The binder covers a patch of β-strands and neighbouring loops on a Bacillus DUF1934 domain-containing protein, where arginines and lysines lie among tyrosines, leucines and threonines. It is a nanobody, and numbering runs sequentially along each chain. The structures and binding effects described here are plausible, but all are computed rather than measured.

Target: MPPRQTEQIPVTIQIKTVIQQGDDTETYRLTAFGQYQQTATAAYLRYEEVMDGDVGNVKTTIKVSETETLILRNGAVKMRMVLRPGIEVSGTYHSPHGIMETVITAQEIDHSFNGQTNEGIINLTYDLNVQGTLAGTYHLEIKFKEEQI

Starting nanobody: QVQLVESGGGSVQAGGSLRLSCAASGNISGFLIMGWFRQGPGKEREGVASILTDDDRAYYTDSVKGRFTISQDNAKNTIYLQMNSLKPEDTAMYFCAGSEDFWGDILKVSNYEYWGRGTQVTVSS

Predicted structure:
Amino acid sequence: MPPRQTEQIPVTIQIKTVIQQGDDTETYRLTAFGQYQQTATAAYLRYEEVMDGDVGNVKTTIKVSETETLILRNGAVKMRMVLRPGIEVSGTYHSPHGIMETVITAQEIDHSFNGQTNEGIINLTYDLNVQGTLAGTYHLEIKFKEEQI
Amino acid sequence: QVQLVESGGGSVQAGGSLRLSCAASGNISGFLIMGWFRQGPGKEREGVASILTDDDRAYYTDSVKGRFTISQDNAKNTIYLQMNSLKPEDTAMYFCAGSEDFWGDILKVSNYEYWGRGTQVTVSS
């Protein structure tokens, strides 16, 4: 039987975020180092990003399962975001200024991983509403590959 | 709202056994990890036993290995702690905990976001 042990693969991660808000488009890029893990039921991508100066760090986990994708952010901000294609899912965003209600509607979720090269991609497309107002349409392209030691 | 409810605590003589139960309920898609923590009088809360719910892999602090067994009912987000050969130093408030993720040591308190109110275990000499 294959081992049931969770194997965490150290990865270099490149994230491209495109945010469309009305006529405006913003593009952000992030390079991070983290871990990729595949279990019997889900794939996990974990990374830490350093926020501006005295704000601190945010740990991000992206869990892709057959029925949904969960994004957890903890640290300088706190967010629990559930993505189910075509379904509005409520959540919260915790900041120093208080808690904001969110509604997320996922349009597209893709995940692939090549176990021979230890490379993969996660694509997420979702609408974010904050306090009842559309804040934007988010397109995340997350590429990762095994870190060269 | 996520809720963790422990049961099964109580008083026993040294050498005795107890079985703790903890059920998780609420609006959550299931925990990646669940575990048992304990806090003795004047001590910091410490990890006792934890389980990776996807692959049923259990982890124990050294002082309980061979005496305590963590198990789960994965379909119900419920974990158990079978405590055998209990010692007076096992006296503590026992807390159930869960998290949708963890970083580093699975027995570390900081990895757990959801906590029960605890159940008292008292082992008399």

Q: Is S29L/D54L likely to hurt the interaction with the target?

A: Yes, it is predicted to hurt badly. S29 in CDR1 hydrogen-bonds to target E68, and D54 in CDR2 to target T39 and T41. Leucine side chains cannot make these bonds, which may explain the loss. The variant has no reliable pose, and the starting design stays.

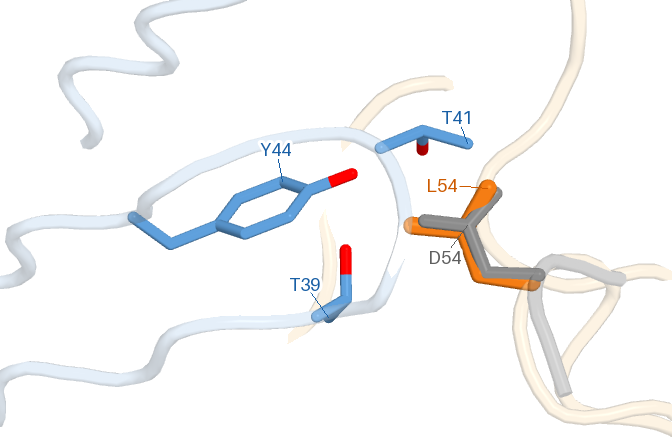
D54L laid onto the earlier pose, with the old side chain gray, the new one orange, and target T39, T41 and Y44 blue. The close-ups each come from a single predicted structure, whose polar contacts are dashed; only those that persist from model to model count as bonds in the text.

Q: If we make R57S/Y114V, do we lose affinity?

A: Yes, predicted affinity falls. R57 in CDR2 only grazes target Q5 and T6, and Y114 in CDR3 has no lasting contact. These contacts do not explain the result, and the variant's placement is uncertain.

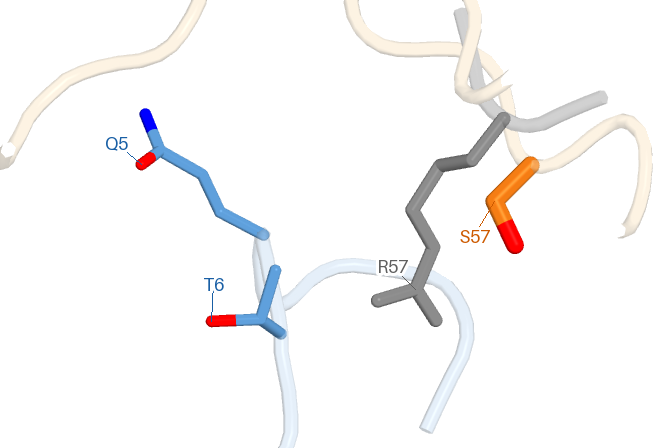
R57S beside target Q5 and T6.

Q: What does D56N/D101N/Y114F do to complex formation?

A: It is predicted to be strongly disfavoured. Binder D56 and Y114 make no steady contact, but D101 in CDR3 forms a salt bridge with target R46 and a hydrogen bond with target T61. Asparagine keeps the shape and removes the charge, a plausible cause, though three replacements and no dependable pose leave this unproven.

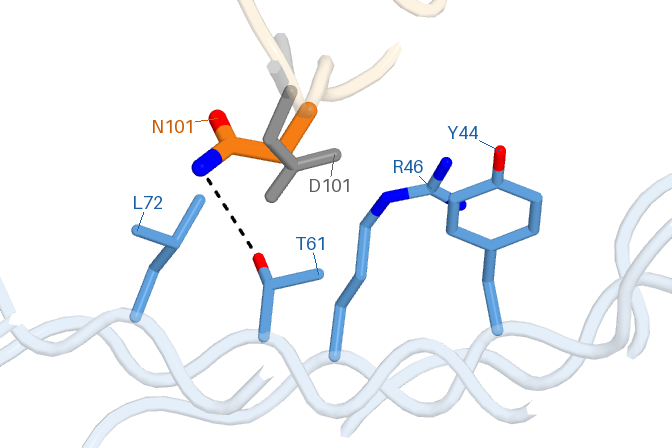
D101N among target Y44, R46, T61 and L72.

Q: If D54A/W103Y goes into the binder, is the complex more or less stable?

A: Far less stable, by prediction, with no clear pose. Alanine cannot keep D54's hydrogen bonds to the target's loop threonines. W103 in CDR3 lies against target R46, Y47 and K59, and tyrosine offers them a smaller ring surface. Either loss could matter.

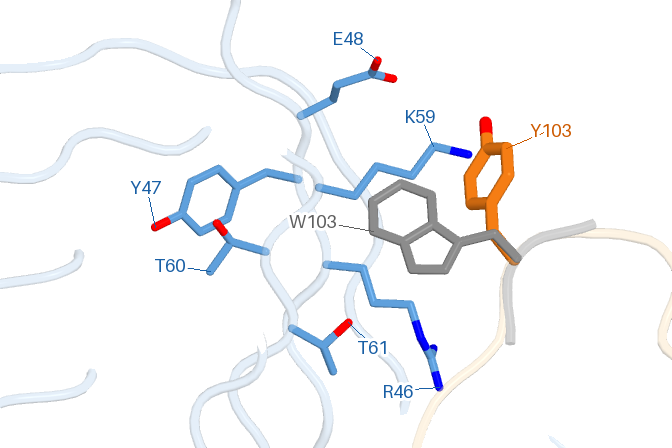
W103Y laid onto the earlier pose, near target R46, Y47, K59 and T61.

Q: Could you say whether L52V/R57T/D101E is likely to harm the interaction?

A: Yes, severe harm is expected. L52 and R57 in CDR2 have little contact to lose. Glutamate keeps D101's charge but adds a carbon, so it may fit target R46 and T61 poorly. That is an inference, since the variant cannot be placed reliably.

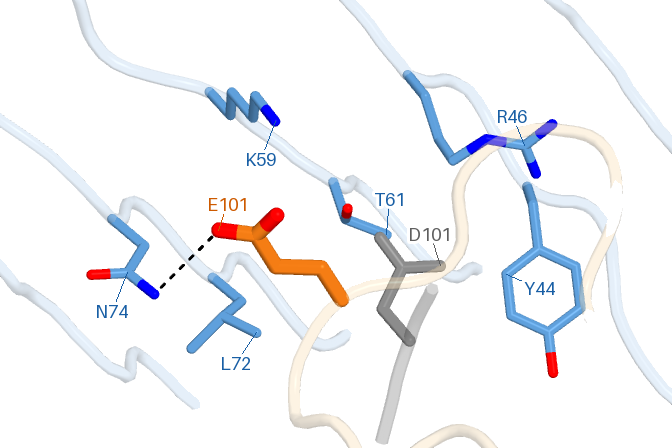
D101E near target R46, K59, T61 and L72.

Q: Does I28T/L52S/D55K cost affinity?

A: Yes, modelled affinity drops, and the starting design remains the best design so far. I28 in CDR1 brushes target R80, D55 in CDR2 brushes target R4 and T6, and binder L52 has no firm partner. Lysine near the target's arginine could be repelled, but the new pose is too uncertain to tell.

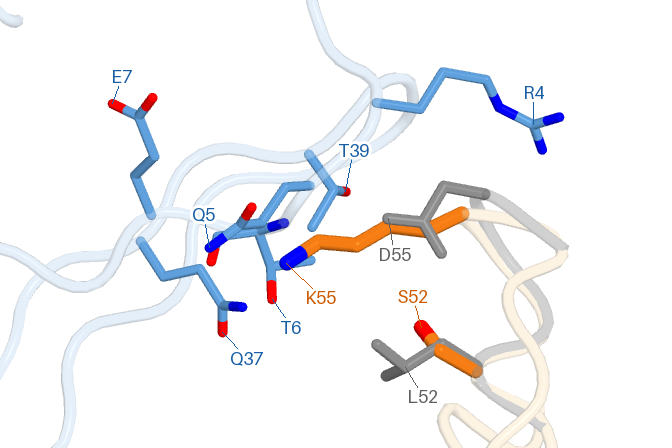
D55K and L52S laid onto the earlier pose, near target R4, T6, Q37 and T39.

Q: How does G30H/D105P affect complex formation?

A: It is predicted to be favoured, and both replacements are carried forward. G30 in CDR1 has no steady contact, whereas histidine lightly touches target T41, Y44 and K63. Position 105 in CDR3 engages the target neither before nor after. Proline may stiffen that loop, but this step cannot separate the two effects.

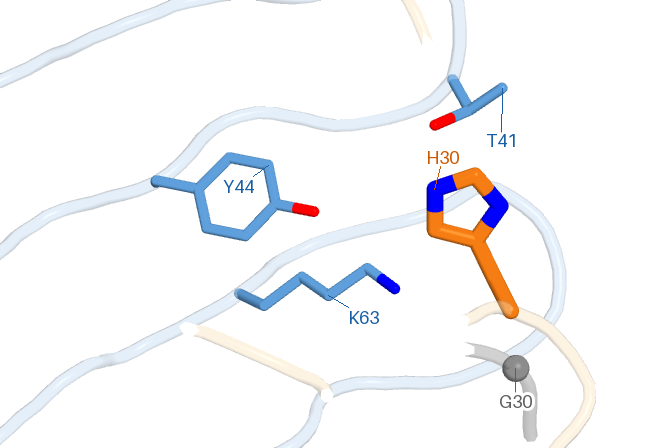
G30H near target T41, Y44 and K63.

Q: With I28Q/S29D/F102W added, is the complex more or less stable?

A: Much more stable, as computed, making this the best design so far. F102 in CDR3 only skims target R46, while tryptophan rests against target Y44 and R46 and makes a backbone hydrogen bond to the latter. Its broad ring plausibly suits both tyrosine and arginine. Binder positions 28 and 29 lose faint contacts with target R80 and E68.

The pose also shifts. Binder H30 now packs against and hydrogen-bonds to target R80, and binder D54 gains a salt bridge to target K63. Binder L32 leaves target Y44, and binder E100 loses its packing with target L70 and its salt bridge to target R80. No single replacement can take the credit.

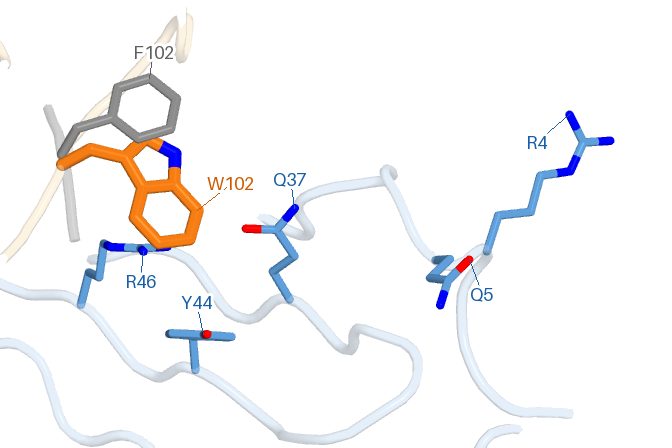
F102W beside target Q37, Y44 and R46.

Q: Is R57G/E100A/E113K likely to weaken the interaction?

A: Yes, the predicted weakening is large. Binder R57 grazes target Q5, while in CDR3, E100 grazes target L72 and K78, and E113 target N74. Such light contacts explain little, and no trustworthy pose emerges. Removing two acids and adding a lysine may suit this positively charged surface poorly.

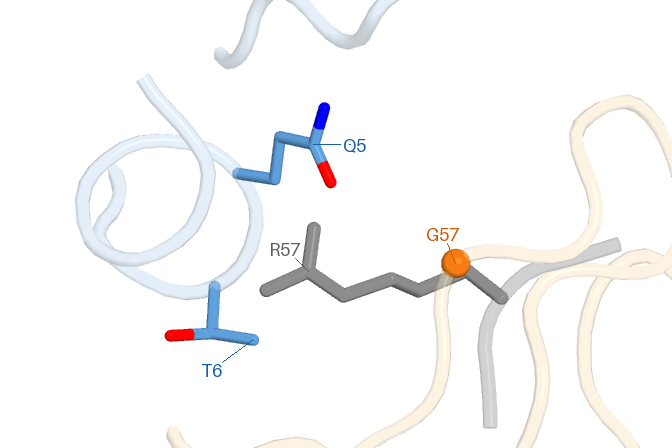
R57G beside target Q5 and T6.

Q: If we make R57P/W102F, is affinity lost?

A: Yes, computed affinity declines. Phenylalanine keeps the packing and backbone hydrogen bond with target R46 but no longer packs against target Y44. This supports a role for the larger ring, although P57 also loses a light touch on target Q5 and could alter CDR2's shape.

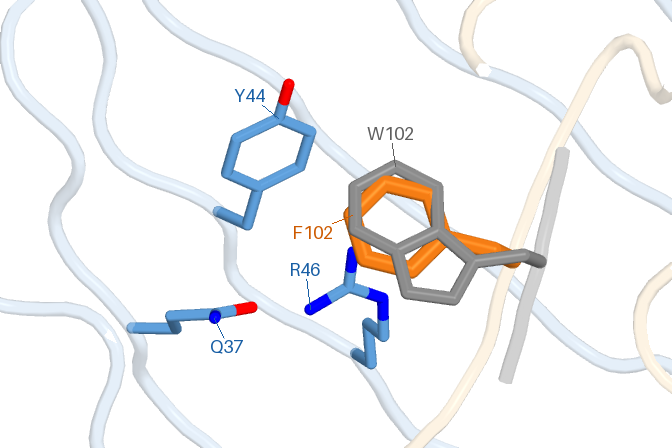
W102F beside target Q37, Y44 and R46.

Q: What outcome do you predict for complex formation with L32D/R57F/E100I?

A: It is predicted to be disfavoured. In CDR1, L32D trades packing against target L70 for a hydrogen bond to target Y44 and a salt bridge to target K63. The new F57 and I100 lean on target P3 and L72 respectively, and binder D29 pairs with target R80. However, binder H30 loses its hold on that arginine, and binder W102 comes off target Y44. The new contacts seem not to repay the displaced ones.

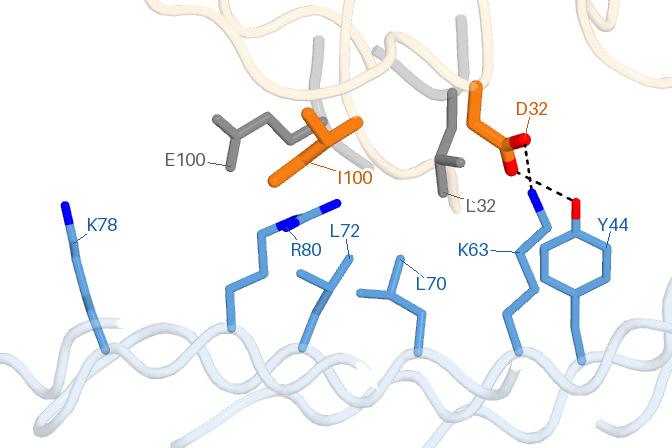
L32D and E100I among target Y44, K63, L70, L72, K78 and R80.

Q: Does L52F/R57V/D101Q leave the complex more or less stable?

A: It is expected to be much less stable, and its pose is unresolved. Binder L52 and R57 only brush target T39 and Q5, whereas binder D101 hydrogen-bonds to target T61 and nestles against target L72. Glutamine is longer and neutral. Asparagine, glutamate and glutamine all accompany large losses here, suggesting that both length and charge matter, though none is tested alone.

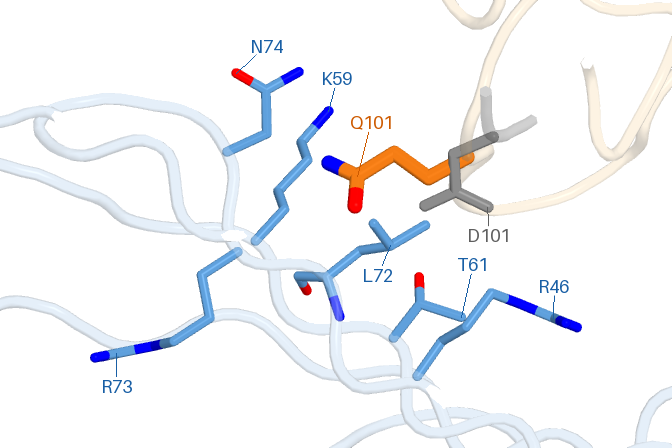
D101Q near target R46, T61, L72 and N74.

Q: Would you expect L52M/D55T/W103T to hurt the interaction?

A: Yes, greatly, according to the prediction. Binder L52 makes only slight contact, but D55 now hydrogen-bonds to the target loop at T39, A40 and T41, partly through the loop's backbone. Binder W103 covers target R46, Y47 and K59 and hydrogen-bonds to target T61. Threonine probably replaces neither the carboxylate nor the broad ring, though no reliable pose confirms this.

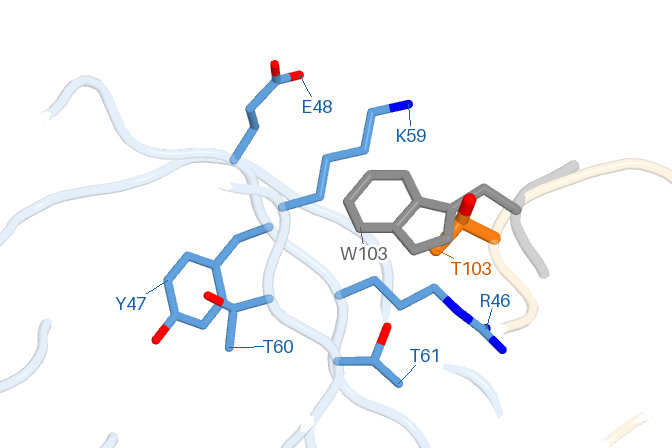
W103T laid onto the earlier pose, near target R46, Y47, K59 and T61.

Q: Do we lose affinity with H30Y/L52Y?

A: Yes, predicted affinity falls sharply, leaving the placement uncertain. Binder H30 packs against and hydrogen-bonds to target R80, and L52 sits just within reach of target T39. A bulkier tyrosine may crowd either site.

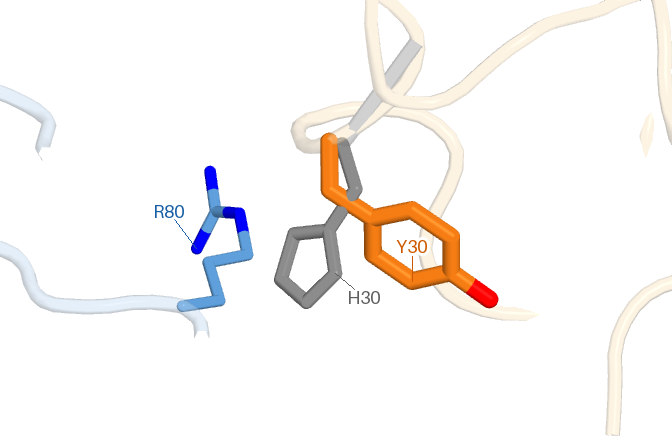
H30Y laid onto the earlier pose, beside target R80.

Q: What happens to complex formation with Q28V/R57S/S99G?

A: It is predicted to be favoured, and all three replacements are kept. Binder positions 28 and 99 have no steady contact before or after, and position 57 swaps a faint touch on target Q5 for one on target A40. Binder D54 gains a hydrogen bond to target T41 and binder D55 packs against target A40, although binder H30 loses its hydrogen bond to target R80. CDR2 may settle better against the target loop. R57S also appears in the unfavourable second step, so its effect may depend on context, or its companions may decide both outcomes.

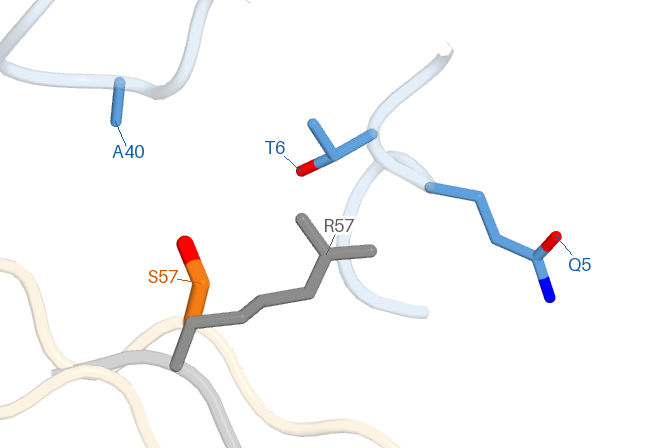
R57S near target Q5, T6 and A40.

Q: If D54S/Y59F/W103R goes in, is the complex more or less stable?

A: Far less stable in the model, with no settled pose. Serine cannot keep D54's salt bridge to target K63, and arginine in place of W103 would bring positive charge to target R46 and K59. Both seem likelier causes than the change at Y59 in CDR2, which only grazes target T6.

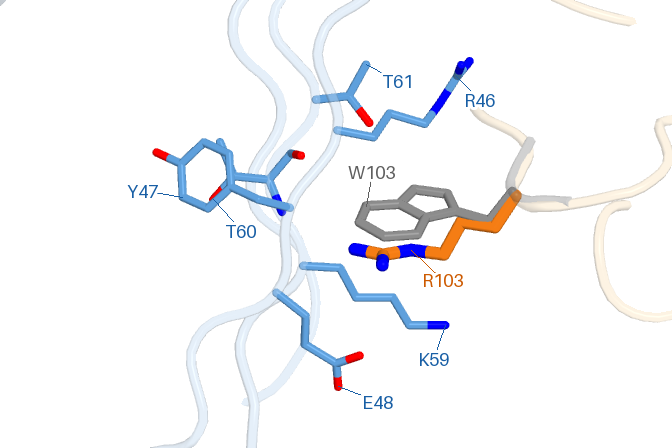
W103R laid onto the earlier pose, near target R46, Y47, K59 and T61.

The best design overall carries I28V/S29D/G30H/R57S/S99G/F102W/D105P. It is predicted to bind far better than the start, with a confidently modelled interface.

Final nanobody: QVQLVESGGGSVQAGGSLRLSCAASGNVDHFLIMGWFRQGPGKEREGVASILTDDDSAYYTDSVKGRFTISQDNAKNTIYLQMNSLKPEDTAMYFCAGGEDWWGPILKVSNYEYWGRGTQVTVSS

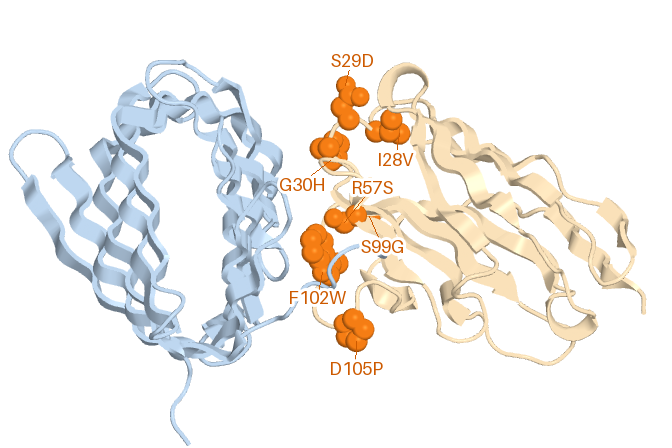
The final complex, with the target pale blue, the binder pale orange, and side chains that differ from the start as orange spheres.

The predictions favour a CDR3 with a short acid followed by two large aromatics: D101 against target R46, T61 and L72, W102 against target Y44 and R46, and W103 across target R46, Y47 and K59. Beside them, binder E100 pairs with target K78, and the backbone of binder G104 hydrogen-bonds to target Q8. In CDR2 they favour aspartates at 54 and 55 for target K63 and the T39–T41 loop, with leucine at 52 against target T39. In CDR1, H30 rests on target R80 and a hydrophobic L32 on target L70.

They disfavour neutralising or lengthening binder D101, shrinking either tryptophan, removing the CDR2 acids, placing tyrosines at 30 and 52, and adding positive charge opposite this basic surface. Because every step combines replacements, each single-position preference remains an inference.